The binder covers a patch of a Peptidase S74 domain-containing protein from Bacillota, where a strand runs into a long loop, with short helical segments nearby. This surface offers leucines and aromatic rings to pack against, along with backbone groups available for hydrogen bonds.

Target sequence: MQIGRKIYYELTIGDVVLTTLEKLNGINTTKEQDFAMYDALQAYSPEAIGVMQLEYGQYQSDFLTANSWKVDLETGSLIFNYPIFEQPLSIKVEQLESENTSLRSQVSQMETTISNQQSLIDELTLQLGHALLGGAL

Starting design, a 94-residue minibinder: GELSAEEDLEKALELIDELDLTYPIDKLIQDAGPSKYRYYLKILIAFYATLRRNGGDLRKAFEVFKKESKKKFNPEYAKAVIELFEKGYAKLQQ

Predicted structure:
């Protein structure tokens, strides 16, 4: 018997906890059997978790292309997130600018460290010169 | 193409069922988190494509995929999938 995916989701906001693989030949499992098998479900009360049984092959292209999915509690439907298709350039620019700012801060900290190390080297060089010349300076 | 990827996924699911790996594979994906579900599907597709190109020879497919998957996938995730298939294959040979 062909068995579609099951979507287990948290009932308050529709966040997905588990998405099962499809089966070509098998017997579908109950919610209770799945709670016994999967540790991630056992972290929740069964009353806090909904299940959506998909048909075999349903949303196959979406599961292959989307970054994430959740349940829309108003419609009871899956909502897929496609970041390449749905992320505007202004958001990408903002993310890159934030990363650039972080990297510039790291470089500035590294430059300060290098400057401190150079100062220590200069001081040790002077002390060595004094030791070799008997402190004549 | 896209149709070829969906066909290879179906064949990978058939192989997983034959080796009794459906639950271990689900658990592997669950341990990585929901954000990795698609990533693991792509590993399964790529593994089956390797098996198909090597005439269905699982031992050769394991060897070839270990080498080739490093270009496309995180080596630890690909290795985890291969190890499950190797275990299922060894059990079938007993």
């Amino acid at each position: 018997m062909q068995i579609g995916r099951k979507i287990y989701y948290e009932l308050t906001i529709g966040d997905v906890v588990l998405t099962t693989l499809e089966k070509l030949n098998g017997i579908n499992t109950t919610k209770e059997q799945d709670f016994a098998m999967y540790d991630a479900l056992q972290a929740y009360s069964p009353e806090a978790i909904g299940v959506m049984q998909l048909e075999y092959g349903q949303y196959q292209s979406d599961f292959l292309t989307a970054n994430s999915w959740k349940v829309d509690l108003e419609t009871g439907s899956l909502i897929f997130n496609y970041p390449i298709f749905e992320q505007p350039l202004s958001i990408k620019v903002e993310q890159l600018e934030s990363e650039n700012t972080s990297l510039r801060s790291q470089v500035s900290q590294m430059e300060t460290t290098i400057s401190n190390q150079q100062s220590l080297i200069d001081e040790l060089t002077l002390q060595l010169g004094h030791a070799l010349l008997g402190g004549a300076l | 193409g896209e149709l070829s990827a969906e066909e290879d996924l179906e064949k990978a699911l058939e192989l997983i069922d034959e080796l009794d790996l459906t639950y271990p594979i689900d658990k592997l994906i669950q341990d990585a988190g929901p954000s990795k579900y698609r990533y693991y599907l792509k590993i399964l597709i790529a593994f089956y494509a390797t098996l198909r190109r090597n005439g269905g020879d699982l031992r050769k497919a394991f060897e070839v995929f270990k080498k080739e998957s490093k270009k496309k996938f995180n080596p630890e995730y690909a290795k985890a999938v291969i190890e499950l298939f190797e275990k299922g294959y060894a059990k079938l040979q007993q």

All structures and binding effects described here come from calculation, not from experiment.

Three binder helices face the target. Helix 1 meets target Leu21, Leu24 and Gln60, helix 2 lies between the long loop and target Met37 to Asp39, and helix 3 reaches from the strand to target Leu64 and its neighbours. Each step alters the running best, initially the starting design.

## Step 1: positions 2 and 23

Together, p.Glu2Pro and p.Tyr23Gln are predicted to weaken binding greatly. Binder Glu2, in a loop, hydrogen-bonds to target Ser61, while binder Tyr23 rests against target Met37 and Tyr38 and bonds to the Met37 backbone. Proline lacks the carboxylate and glutamine the ring, but the variant cannot be placed reliably, so either explanation is an inference. The starting design stays.

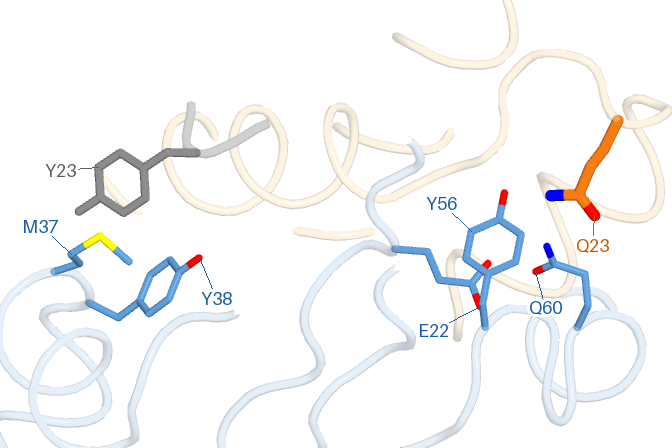
Binder p.Tyr23Gln overlaid on the earlier pose near target Met37 and Tyr38, with the old side chain gray, the new one orange and target residues blue. These views use one predicted model apiece and draw its polar contacts as dashes; some don't hold up in repeat predictions, and the text doesn't count them.

## Step 2: positions 2 and 41

The pair p.Glu2Ser and p.Leu41Ile is predicted to weaken binding sharply and is discarded. No dependable complex emerges. Serine may be too short to reach target Ser61, and isoleucine, branching nearer the backbone, may fit poorly where binder Leu41 of helix 3 meets target Leu64.

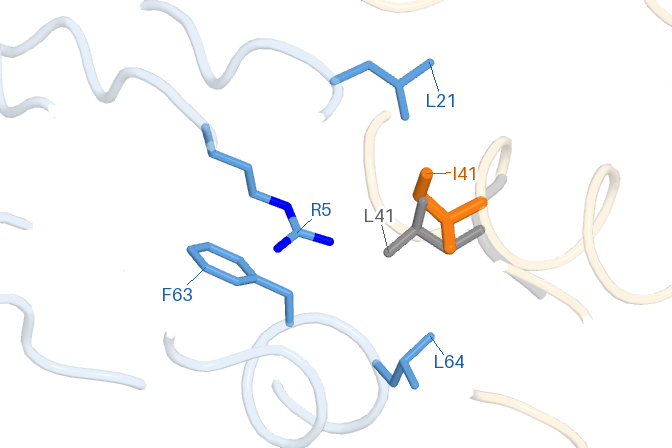
Binder p.Leu41Ile beside target Leu21, Phe63 and Leu64.

## Step 3: positions 10 and 34

With p.Glu10Phe and p.Pro34Leu, predicted binding is far weaker, and neither is kept. Binder Glu10 only grazes target Leu24 and Tyr56, as binder Pro34 does target Val16 and Val17. Larger hydrophobic side chains may lack room, but such light contacts, with no trustworthy model of the variant, explain little.

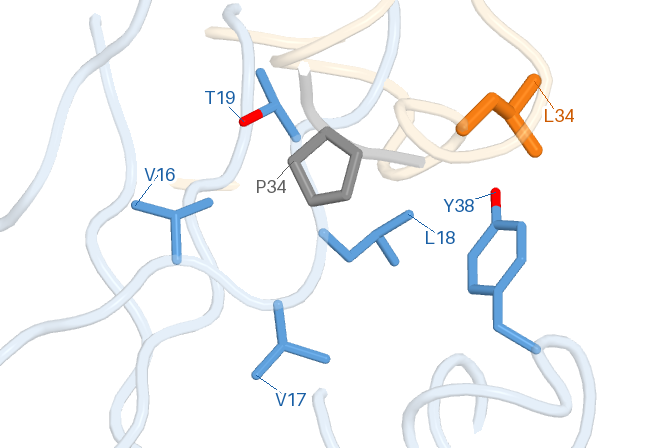
Binder p.Pro34Leu overlaid on the earlier pose, near target Val16 and Val17.

## Step 4: positions 22 and 35

The substitutions p.Thr22Gln and p.Ser35Asn are predicted to strengthen binding, giving a new running best. On helix 2, binder Gln22 keeps threonine's contact with target Lys23 and adds hydrogen bonds to the backbone of target Leu24 and Asn25. Its longer reach plausibly outweighs the packing lost between binder Asp26 and target Thr20, and between binder Tyr37 and target Phe63. Binder position 35 has no consistent contact before or after, though it could contribute indirectly.

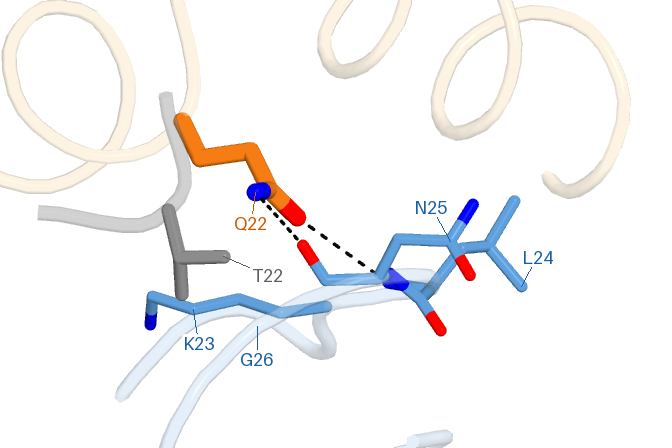
Binder p.Thr22Gln beside target Lys23, Leu24 and Asn25.

## Step 5: positions 13 and 27

Combining p.Leu13Met with p.Lys27His is predicted to weaken binding severely, so the running best stands. Binder Leu13 nestles against target Leu21, Glu22 and Leu24, and binder Lys27 forms a salt bridge with target Asp39. The variant's placement is uncertain, but a shorter, mostly neutral histidine would probably lose that bridge, and flexible methionine may pack less snugly.

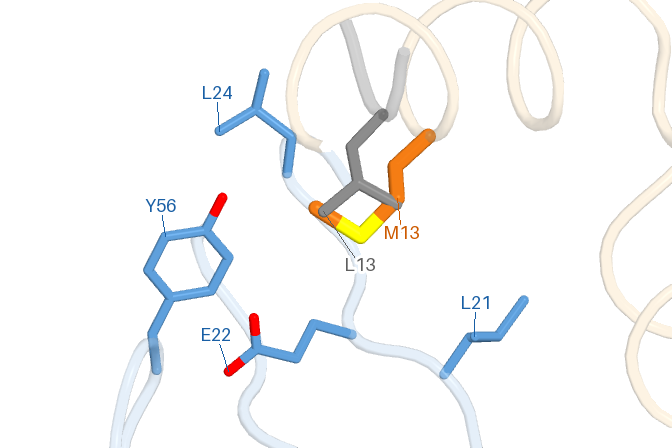
Binder p.Leu13Met among target Leu21, Glu22, Leu24 and Tyr56.

## Step 6: positions 30 and 52

Introducing p.Gln30Asn and p.Arg52Glu is predicted to strengthen binding, and both are carried forward. Binder Asn30 still touches target Leu18 and bonds to the backbone of target Thr19, but gives up target Tyr38. Meanwhile binder Asp26 regains its contact with target Thr20, so the shorter amide may let helix 2 settle better. The charge reversal at binder position 52 involves no lasting target contact, and its share cannot be separated out.

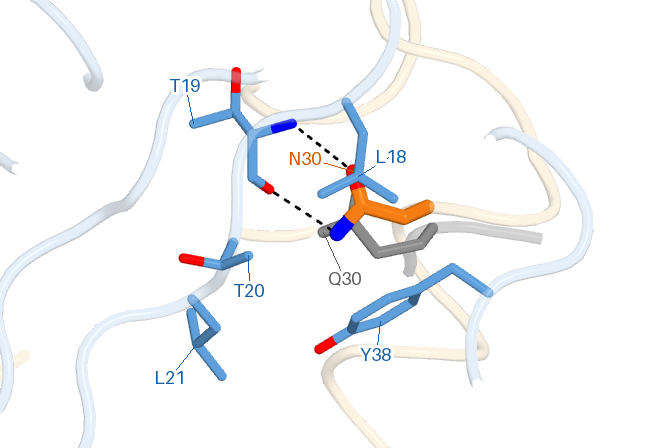
Binder p.Gln30Asn near target Leu18, Thr19 and Tyr38.

## Step 7: positions 39 and 42

On helix 3, p.Tyr39Glu and p.Lys42Gln leave predicted binding essentially unchanged and are not adopted. Before and after, binder position 39 has no regular partner and position 42 merely brushes target Leu64. Binder Glu2 and Glu6 gain hydrogen bonds to target Ser61, with no evident net benefit.

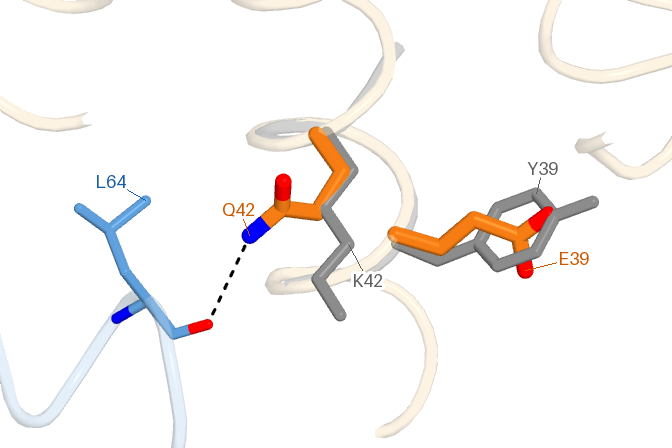
Binder p.Lys42Gln and p.Tyr39Glu with target Leu64.

## Step 8: positions 17 and 35

Here p.Asp17Glu and the reversion p.Asn35Ser are predicted to weaken binding, and both are dropped. Binder Asp17 hydrogen-bonds to target Asn25, whereas the longer Glu17 reaches the backbone of target Leu24 and Asn25. Binder Gln22 loses its bonds to those same residues, and binder Asp26 loses a salt bridge to target Lys23. This looks like competition for one stretch of backbone, although an indirect effect of the reversion remains possible.

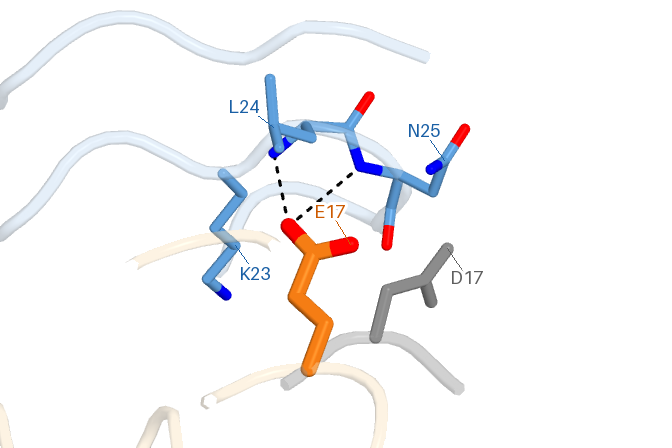
Binder p.Asp17Glu next to target Lys23, Leu24 and Asn25.

## Step 9: positions 14 and 38

Making p.Glu14Arg and p.Arg38Lys weakens predicted binding, and the running best holds. The direct contacts do not say why: binder Arg14 still touches target Leu24, and binder Lys38 keeps arginine's contacts along target Leu64 to Asn67. The losses lie elsewhere, in polar links from binder Asp17, Gln22 and Asp26 to target Asn25, Leu24 and Lys23, respectively. Perhaps the new positive charge on helix 1 disturbs that loop.

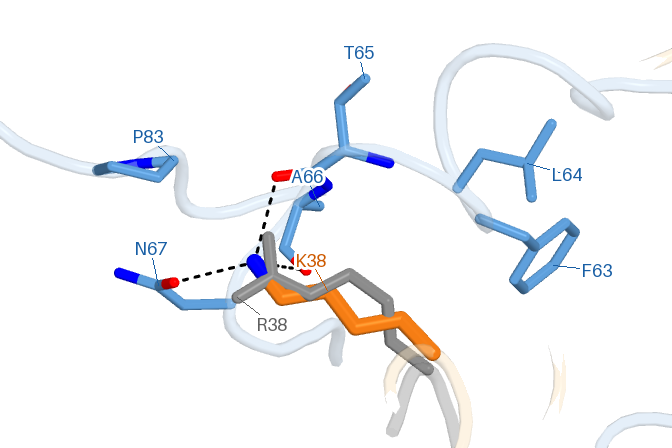
Binder p.Arg38Lys alongside target Leu64, Thr65, Ala66 and Asn67.

## Step 10: positions 25 and 26

The adjacent substitutions p.Ile25Leu and p.Asp26His are predicted to weaken binding drastically and are set aside. Both original residues touch target Leu21. Binder Asp26 also bonds to that residue's backbone and to target Tyr38, and pairs with target Lys23. No credible complex is obtained, and histidine seems unlikely to do all the work of this compact carboxylate.

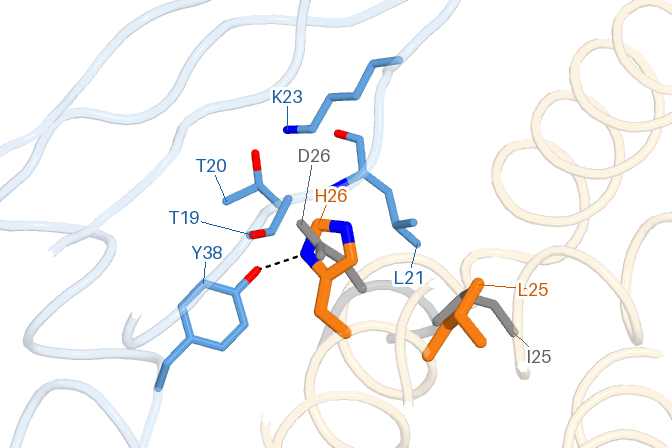
Binder p.Asp26His and p.Ile25Leu near target Leu21, Lys23 and Tyr38.

## Step 11: positions 26 and 37

For p.Asp26Ile with p.Tyr37Ser, the prediction is much weaker binding, leaving the running best in place. Binder Tyr37 lies against target Thr19, Thr20 and Trp69 and hydrogen-bonds to target Arg5 and the Thr20 backbone. Serine is presumably too small to span these, and isoleucine cannot supply aspartate's polar bonds, though the new arrangement is unresolved.

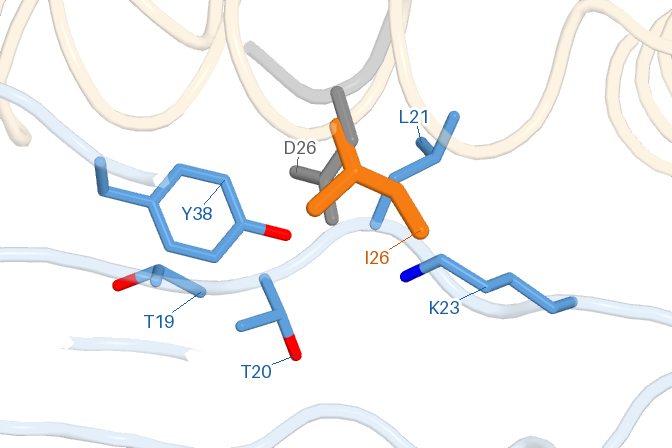
Binder p.Asp26Ile overlaid on the earlier pose, with target Leu21, Lys23 and Tyr38.

## Step 12: positions 16 and 41

Pairing p.Ile16Gln with p.Leu41Phe is predicted to weaken binding greatly, and neither is retained. Binder Ile16 hardly reaches target Leu21, so a polar replacement might act through the binder's own fold. Phenylalanine may crowd target Leu64 where leucine fits. Without a reliable complex, both ideas are tentative.

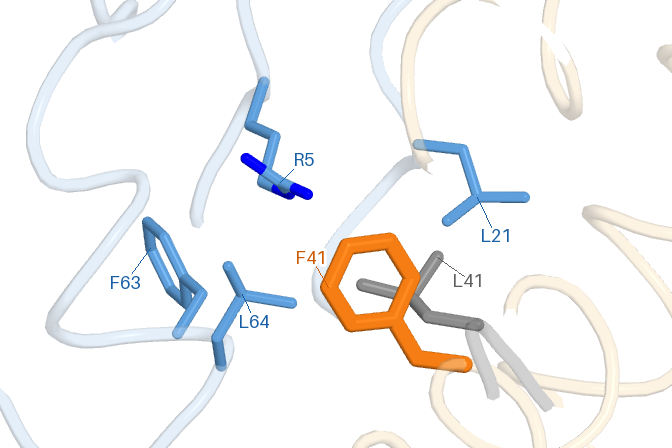
Binder p.Leu41Phe with target Arg5, Leu21, Phe63 and Leu64.

## Step 13: positions 30 and 37

With p.Asn30Leu and p.Tyr37Ser, binding is predicted to weaken steeply, so the pair is dropped. The variant finds no convincing position on the target. Leucine's side chain cannot replace binder Asn30's bond to the target Thr19 backbone, and serine again removes the ring that meets target Trp69.

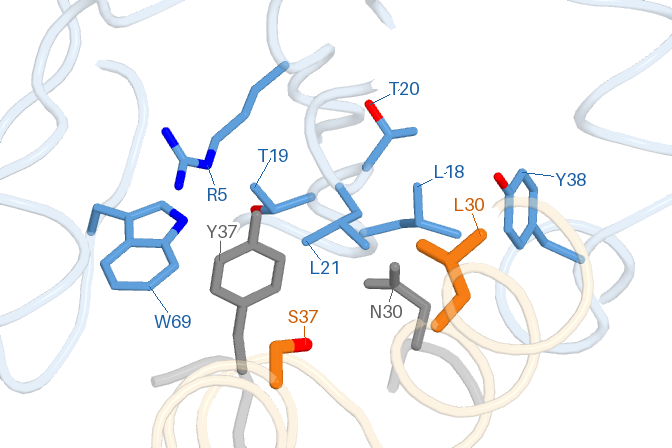
Binder p.Tyr37Ser and p.Asn30Leu overlaid on the earlier pose, near target Arg5, Leu18, Thr19 and Trp69.

## Step 14: positions 37 and 41

The combination of p.Tyr37Gln and p.Leu41Ile is predicted to weaken binding severely and goes no further. Glutamine can hydrogen-bond but lacks tyrosine's flat face for target Thr19 and Trp69, while isoleucine changes the shape presented to target Leu64. The modelled complex is too uncertain to show which matters more.

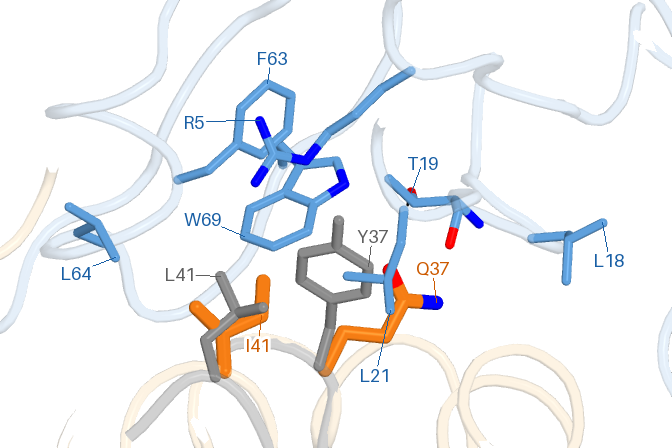
Binder p.Tyr37Gln and p.Leu41Ile among target Arg5, Thr19, Leu64 and Trp69.

## Step 15: positions 27 and 41

After p.Lys27Tyr and p.Leu41Trp, predicted binding is far weaker, and the running best is unchanged. Binder Lys27 bonds to the target Met37 backbone and pairs with target Asp39, a charge that tyrosine cannot match. Tryptophan may be too bulky beside target Leu64, though there is no secure model to confirm it.

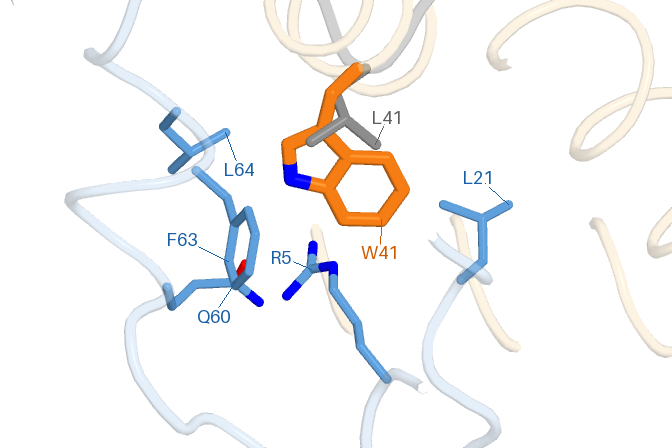
Binder p.Leu41Trp near target Gln60, Phe63 and Leu64.

## Step 16: positions 22 and 23

The reversion p.Gln22Thr, together with p.Tyr23Lys, is predicted to weaken binding sharply and is not kept. No well-defined complex results. Threonine probably forfeits glutamine's bonds to the target backbone, and lysine puts a positive charge where binder Tyr23 now rests on target Lys23, Thr29 and Met37. Since the starting design docks with Thr22, lysine is the likelier cause, though it is not tested alone.

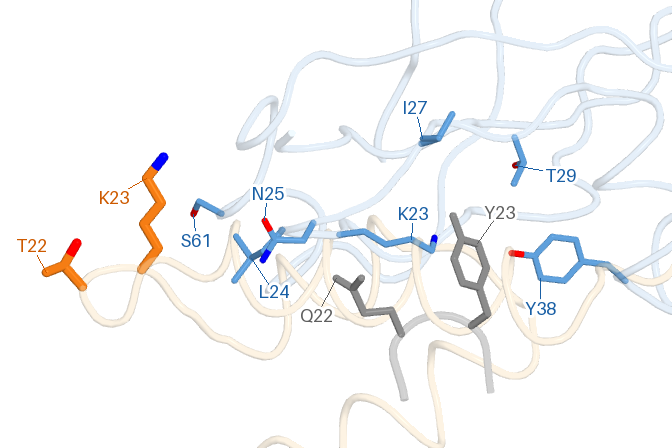
Binder p.Gln22Thr and p.Tyr23Lys overlaid on the earlier pose, near target Lys23, Leu24, Asn25 and Thr29.

## The resulting design

The overall best is the design from step 6, carrying p.Thr22Gln, p.Gln30Asn, p.Ser35Asn and p.Arg52Glu. It is predicted to bind far more strongly than the start, with a confidently modelled interface.

Final sequence: GELSAEEDLEKALELIDELDLQYPIDKLINDAGPNKYRYYLKILIAFYATLERNGGDLRKAFEVFKKESKKKFNPEYAKAVIELFEKGYAKLQQ

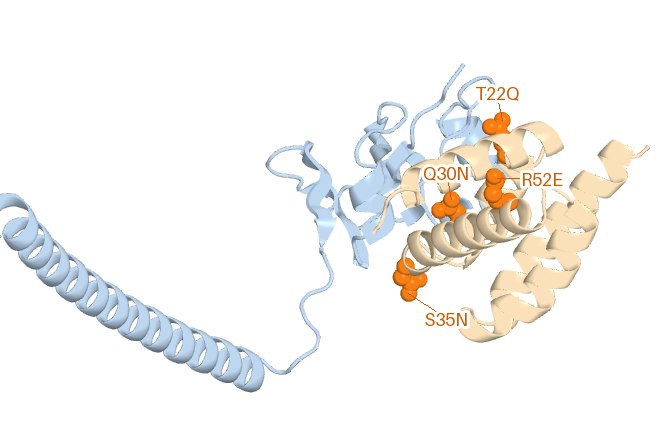
The whole final complex, with the target pale blue, the binder pale orange and side chains that differ from the start as orange spheres.

## What this target wants

The predictions favor polar side chains on binder helix 2 that reach the target's backbone: glutamine at 22, aspartate at 26 and asparagine at 30. Around them, they favor binder Leu13 and Ile25 against target Leu21, an aromatic ring at binder position 23, and a positive binder Lys27 opposite target Asp39. On helix 3, the preferred set is Tyr37 between target Arg5 and Trp69, binder Arg38 along the target backbone, and binder Leu41 against target Leu64.

Because the substitutions come in pairs, these individual preferences are inferences. Still, every variant that replaces binder Tyr23, Asp26, Lys27, Tyr37 or Leu41 is predicted to bind far more weakly. The predictions argue against removing those rings and charges, reshaping or enlarging binder Leu41, and lengthening binder Asp17 toward backbone that binder Gln22 already holds.